# Design review: a minibinder against a Paenibacillus CPCC domain

The starting design was a helical minibinder of 63 residues, modelled against a cysteine-rich CPCC domain-containing protein from Paenibacillus, possibly just one domain of it.

Target sequence: MKHYCPVCGFPDLDEKPYIKNSEAGSFDICPCCAFHFGYNPKHTIPEYRFSWIKNGAEWLSEEDKPNDWRLEMQLKNLGITLE

Starting binder: SLEELKKIVREGAKELEKDPKNRRSARRFLKAIEKAESEEELESYLDSIEEMLEEIEEEKRNQ

Predicted starting complex, target first:
Amino acid sequence: MKHYCPVCGFPDLDEKPYIKNSEAGSFDICPCCAFHFGYNPKHTIPEYRFSWIKNGAEWLSEEDKPNDWRLEMQLKNLGITLE
Amino acid sequence: SLEELKKIVREGAKELEKDPKNRRSARRFLKAIEKAESEEELESYLDSIEEMLEEIEEEKRNQ
């Protein structure tokens, strides 16, 4: 089952990051963008995504990063296109 | 101090790592702890770890 990170589009979260129609999160951390689901009240998801991209789109867990990883391809999982 | 809090949260993450269901999450927390630059970040990680540990204990009680 694929659960996508709503921040960066990482396709293989172990659990759904948020309960539908709720701010209740899984309490987990995305291995790519490091977003902590349920604990980032000061940043909206678009704000966190922008900052993460601006800072180089670094992975929290480098060993989980695919060899041919591309930021723009992962963002397409969310319907986002970089110009 | 920041380093003292990191030690506490790290110990919690290592306890969580012992449970196979939570092992991947625990390893992500361990990486996040080392990158943390504020007590607020570390406290949020500790809250999550404690919640997960509590769930493990609840499962034991229901068996």

The binder sat on the target through its second and third helices. On helix 2, Arg24 and Arg28 formed salt bridges with target Asp14, while Arg28 and Ser25 engaged target Asp28. Phe29 rested on target Ile29, and Lys31 and Lys35 on target Leu60. Helix 3 covered the target's aromatic Phe27, His36 and Tyr39, using Ser44, Tyr45, Asp47 and Ser48.

Every structure and binding outcome here was computed, not measured. Each step edited the best design so far, called the template, and was compared with it.

## 1. R28H

Predicted affinity increased with R28H, which became the template. On helix 2, the arginine had formed salt bridges with target Asp14 and Asp28 and lain against Pro31. Histidine gave up both bridges, stayed on Pro31 and hydrogen-bonded to target Asp64. Binder Arg24 also gained a hydrogen bond to the backbone of target Asp12, and binder Ala32 met target Leu60. A compact ring may have suited the proline surface better than a long, flexible chain.

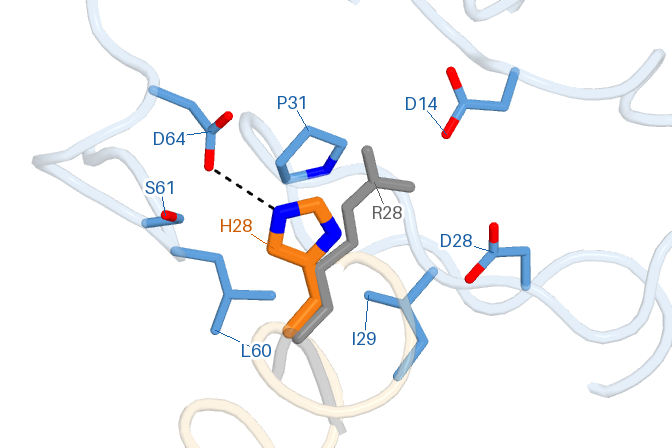
R28H near target Asp14, Asp28, Pro31 and Asp64, with the old side chain gray, the new one orange and target residues blue. Dashes in these pictures mark polar contacts in a single prediction; the text counts only contacts that most of the models share.

## 2. F29V/S44L

F29V/S44L ranked far worse and was discarded. Phe29 on helix 2 had contacted target Ile29 and His36, while Ser44 on helix 3 had hydrogen-bonded to His36 and touched Tyr39. The variant could not be placed reliably on the target. Valine has less reach than phenylalanine and leucine lacks serine's hydroxyl, so either edit could have been responsible.

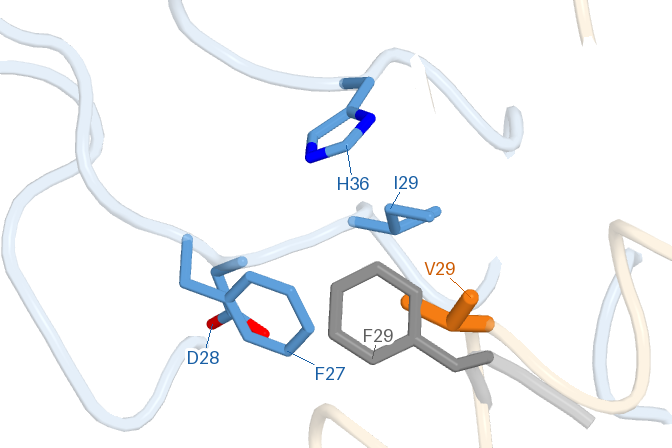
F29V beside target Phe27, Ile29 and His36.

## 3. S48M

S48M alone caused a large predicted loss, so the serine stayed. From helix 3, Ser48 had fitted against target Phe27 and hydrogen-bonded to both its backbone and His36. With methionine, no dependable binding arrangement emerged. The longer side chain probably crowded a close-fitting site while leaving its polar groups without a partner.

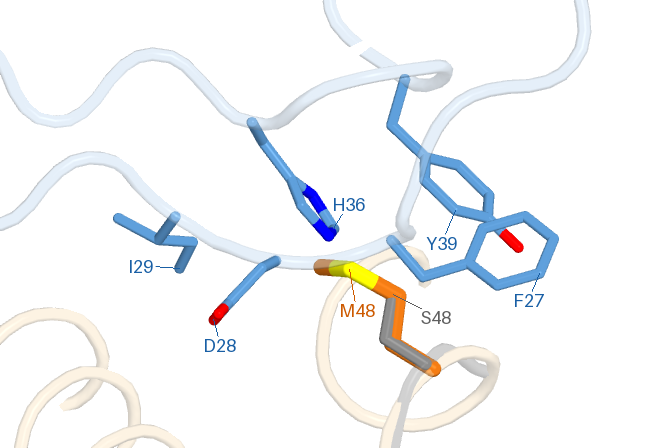
S48M overlaid on the template's pose, near target Phe27, His36 and Tyr39.

## 4. R24Y/S44T

Predicted binding was sharply reduced by R24Y/S44T, and the template stood. Binder Arg24 had formed salt bridges with target Asp12, Asp14 and Asp64, which neutral tyrosine cannot do. Threonine retained a hydroxyl at binder position 44 but added a branch near target His36 and Tyr39. The pose became uncertain, plausibly through the lost charge, although the edits were not separated.

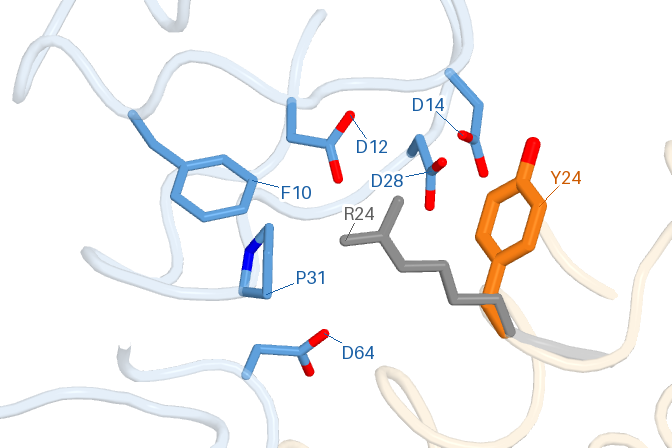
R24Y overlaid on the template's pose, near target Asp12, Asp14 and Asp64.

## 5. E40M/Y45P

With E40M/Y45P, both on helix 3, the modelled interface deteriorated severely and the pair was dropped. Glu40 had no lasting contact with the target in this template, whereas Tyr45 lay against target Ile29 and His36. No trustworthy complex was obtained. Proline was the likelier cause, since it removed the aromatic ring and tends to break helices.

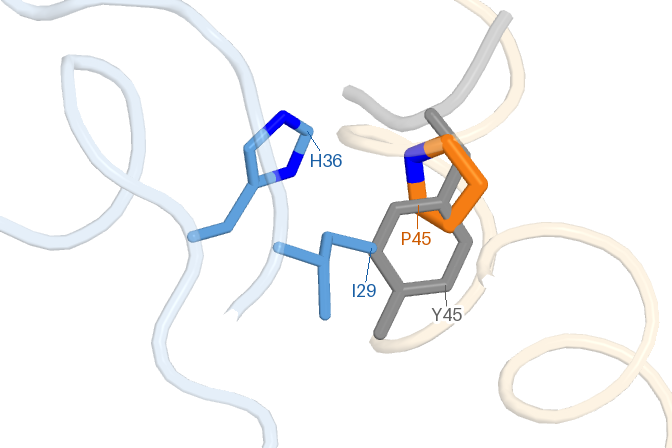
Y45P beside target Ile29 and His36.

## 6. K31L/K35R

K31L/K35R ranked better and was carried forward. On helix 2, Leu31 preserved the lysine's packing against target Leu60 and Ser61 but gave up its salt bridge to Glu63. Lys35 had only grazed target Trp59 and Leu60, whereas Arg35 settled against Leu60. Better coverage of this hydrophobic loop residue may have outweighed the lost bridge, though neither edit could be credited alone.

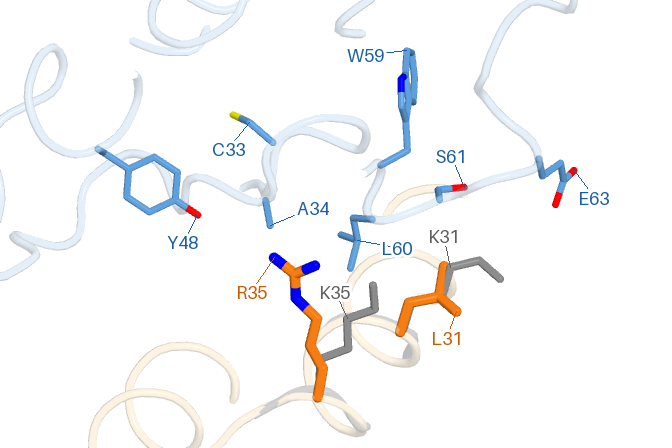
K31L and K35R around target Trp59, Leu60, Ser61 and Glu63.

## 7. R24W/S25D/D47V

A large predicted loss followed R24W/S25D/D47V, and none of these edits was kept. Binder Arg24 had paired with target Asp14 and Asp64, Ser25 had hydrogen-bonded to target Asp28, and Asp47 had rested on target Tyr39. The variant's placement was unresolved. Removing a positive charge while adding a negative one probably made helix 2 a poor match for the acidic patch, and valine's share was unknown.

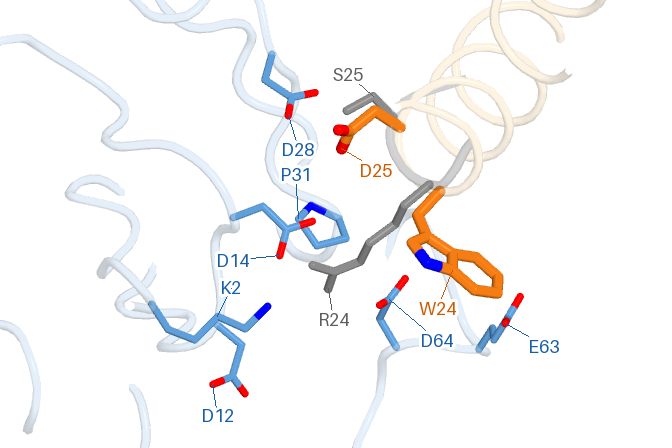
R24W and S25D overlaid on the template's pose, near target Asp12, Asp14, Asp28 and Asp64.

## 8. R24E/Y45S/D47F

Predicted affinity decreased steeply with R24E/Y45S/D47F, leaving the template in place. Glutamate reversed the charge facing target Asp14 and Asp64. On helix 3, serine removed the ring that had touched target His36 and Ile29, and phenylalanine added bulk beside target Tyr39. No convincing pose remained. Charge repulsion was a reasonable suspect, but the packing changes could also have contributed.

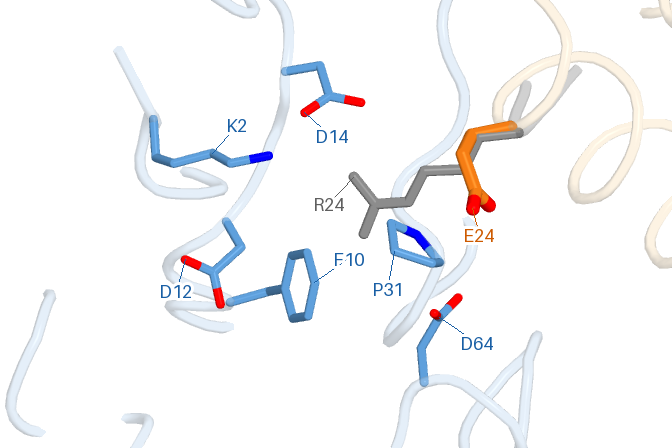
R24E near target Asp12, Asp14 and Asp64.

## 9. S25L/R35G/S48E

S25L/R35G/S48E ranked far below the template and was rejected. The edits removed the hydroxyl that bonded to target Asp28, the side chain covering target Leu60, and the small serine linking target Phe27 and His36. The binder no longer docked with any certainty. Like methionine in step 3, glutamate may have been too long for position 48, although the other edits clouded that comparison.

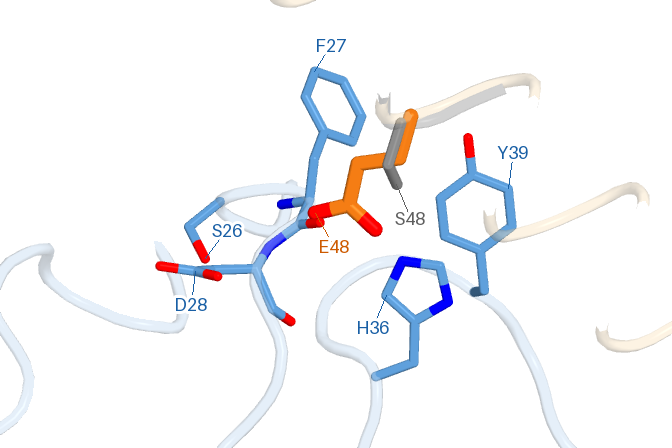
S48E overlaid on the template's pose, near target Phe27, His36 and Tyr39.

## 10. E40G

E40G brought a predicted gain and entered the template. Glu40 on helix 3 had only brushed target Lys42, and glycine made no persistent contact. Elsewhere, binder His28 gained packing against target Ile29, and binder Met52 against target Asp28. Binder Ser44 lost its hydrogen bond to target His36, and Tyr45 lost touch with target Ile29. These shifts suggested a small repositioning but did not clearly explain the gain.

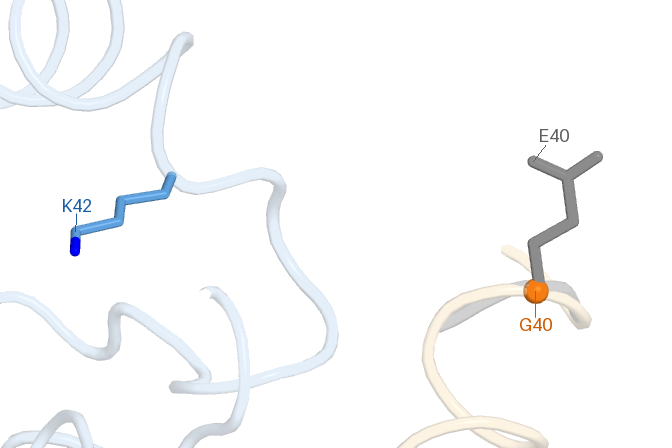
E40G near target Lys42.

## 11. R24K/Y45I/E51I

Predicted binding was improved by R24K/Y45I/E51I, and all three edits were adopted. Lys24 kept the salt bridge to target Asp14 but lost arginine's links to Asp64 and the Asp12 backbone. Ile45 only skimmed target Ile29 and His36, where tyrosine had packed against His36. On helix 3, Ile51 took over glutamate's contact with target Phe27.

Binder His28, Ala32 and Met52 also lost contacts with target Ile29, Leu60 and Asp28, respectively, so added contacts could not explain the gain. A nonpolar partner for the Phe27 ring may have helped, but that edit was not tested alone.

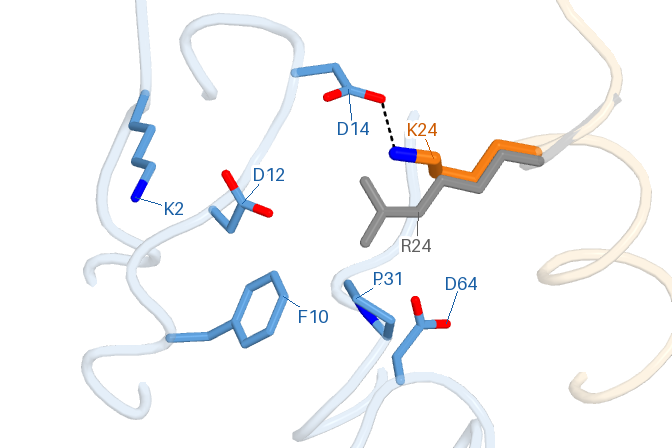
R24K near target Asp12, Asp14 and Asp64.

## 12. K24L/S44I

The modelled interface deteriorated greatly with K24L/S44I, which was set aside. Leucine could not replace binder Lys24's salt bridge to target Asp14, and isoleucine put a bulkier group where Ser44 had touched target Tyr39. The predicted placement was unreliable. As in step 4, lost charge at 24 could not be distinguished from extra bulk at 44.

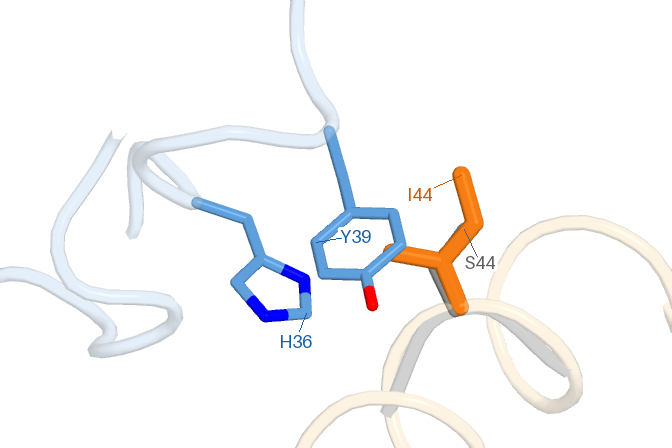
S44I overlaid on the template's pose, beside target His36 and Tyr39.

## 13. F29P

F29P ranked much worse and was not retained. Binder Phe29 had packed against target Ile29, and with proline no credible pose was found. The edit removed a broad hydrophobic surface and may also have distorted helix 2.

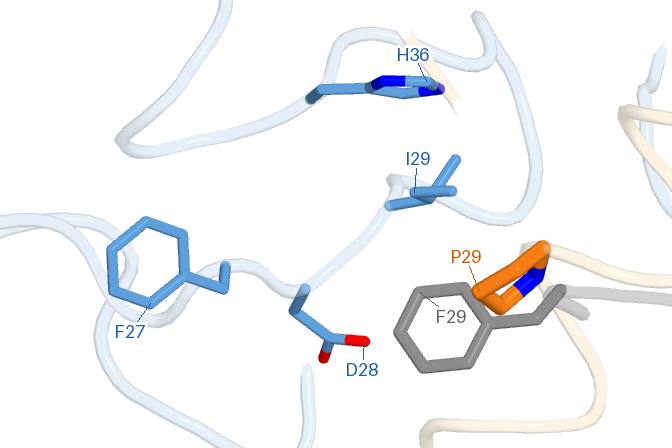
F29P near target Phe27, Ile29 and His36.

## 14. L31F/I45T

L31F/I45T produced a large predicted loss, so the template was unchanged. Binder Leu31 had fitted against target Leu60 and Ser61, while Ile45 lightly touched target Ile29 and His36. The variant lacked a well-defined pose. Phenylalanine may have crowded the target loop, or polar threonine may have weakened the packing of helix 3.

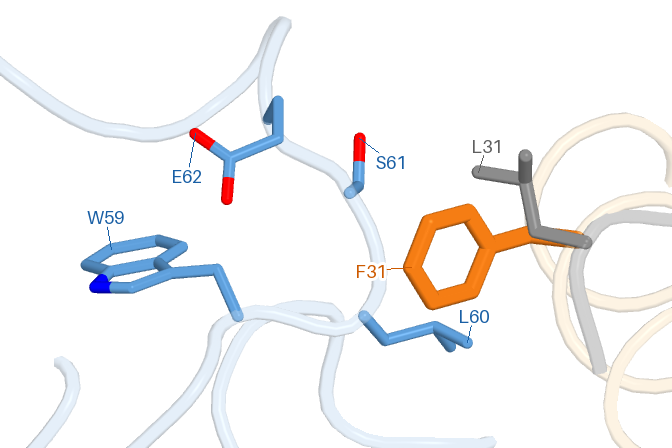
L31F overlaid on the template's pose, beside target Trp59, Leu60 and Ser61.

## 15. F29I

Predicted affinity decreased markedly with F29I, and the edit was discarded. The binder's new isoleucine scarcely reached target Ile29, and binder Ser48 lost its packing against target Phe27. Hydrophobicity alone was apparently insufficient, as the shorter, branched side chain seemed unable to fill the ring's place.

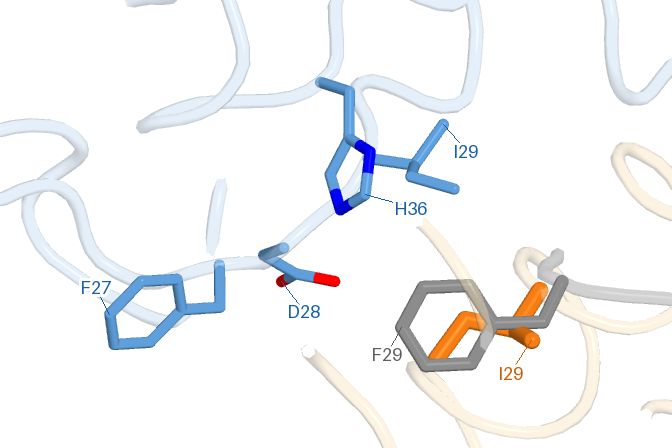
F29I near target Phe27, Ile29 and His36.

## 16. F29M

With F29M, predicted binding was greatly reduced, and phenylalanine stayed. Methionine made only glancing contact with target Phe27 and Ile29. Binder Ile45 gained packing against target Ile29 and Asp47 hydrogen-bonded to target Tyr39, but these did not compensate. Together with the other edits at binder position 29, this suggested a need for the ring's broad, rigid shape.

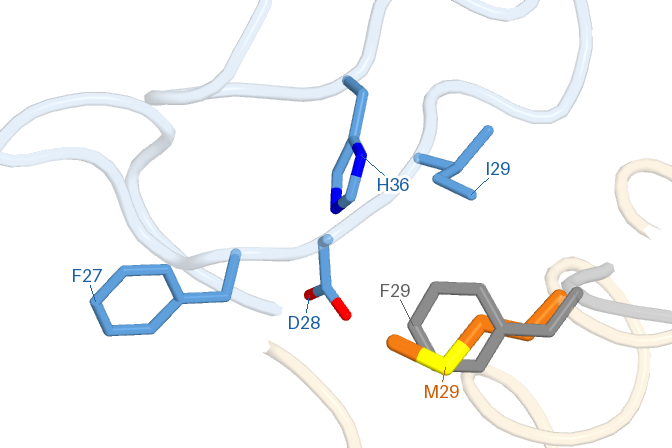
F29M near target Phe27, Ile29 and His36.

## The best design and what the target favors

The best design came from step 11 and carried R24K/R28H/K31L/K35R/E40G/Y45I/E51I. It ranked far better than the start, and its interface was predicted with confidence.

Final binder: SLEELKKIVREGAKELEKDPKNRKSARHFLLAIERAESEGELESILDSIEIMLEEIEEEKRNQ

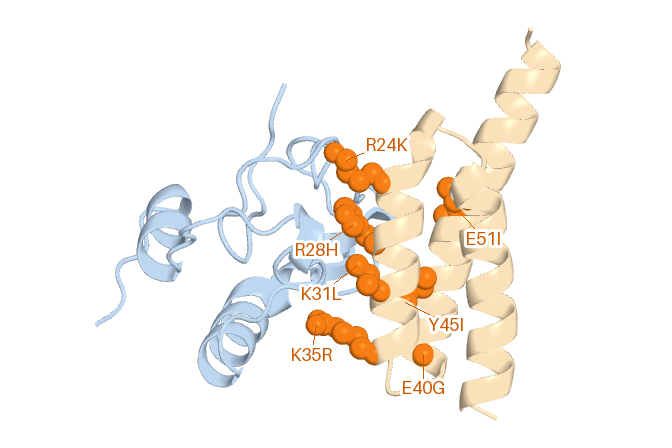
The final complex, with the target pale blue, the binder pale orange and side chains that differ from the start as orange spheres.

On binder helix 2, the predictions favored a positive residue at 24 facing target Asp14, serine at 25 bonding to target Asp28, and histidine at 28 against target Pro31 and Asp64. Phenylalanine at 29, resting on target Ile29, was the clearest preference. Leu31 and Arg35 were favored together over target Leu60.

On helix 3, the predictions favored small, polar Ser48, bonding to target His36 and the Phe27 backbone. Binder Ile51 and Met52 covered target Phe27, while Ser44 and Asp47 lay against target Tyr39. Glycine was preferred to glutamate at 40, for unclear reasons.

Single edits argued against proline, isoleucine or methionine at binder position 29, and against methionine at 48. Combined edits gave less certain reasons to avoid neutral or acidic residues at 24, replacements for Ser25, extra bulk at 44, phenylalanine at 31, and proline or small polar residues at 45.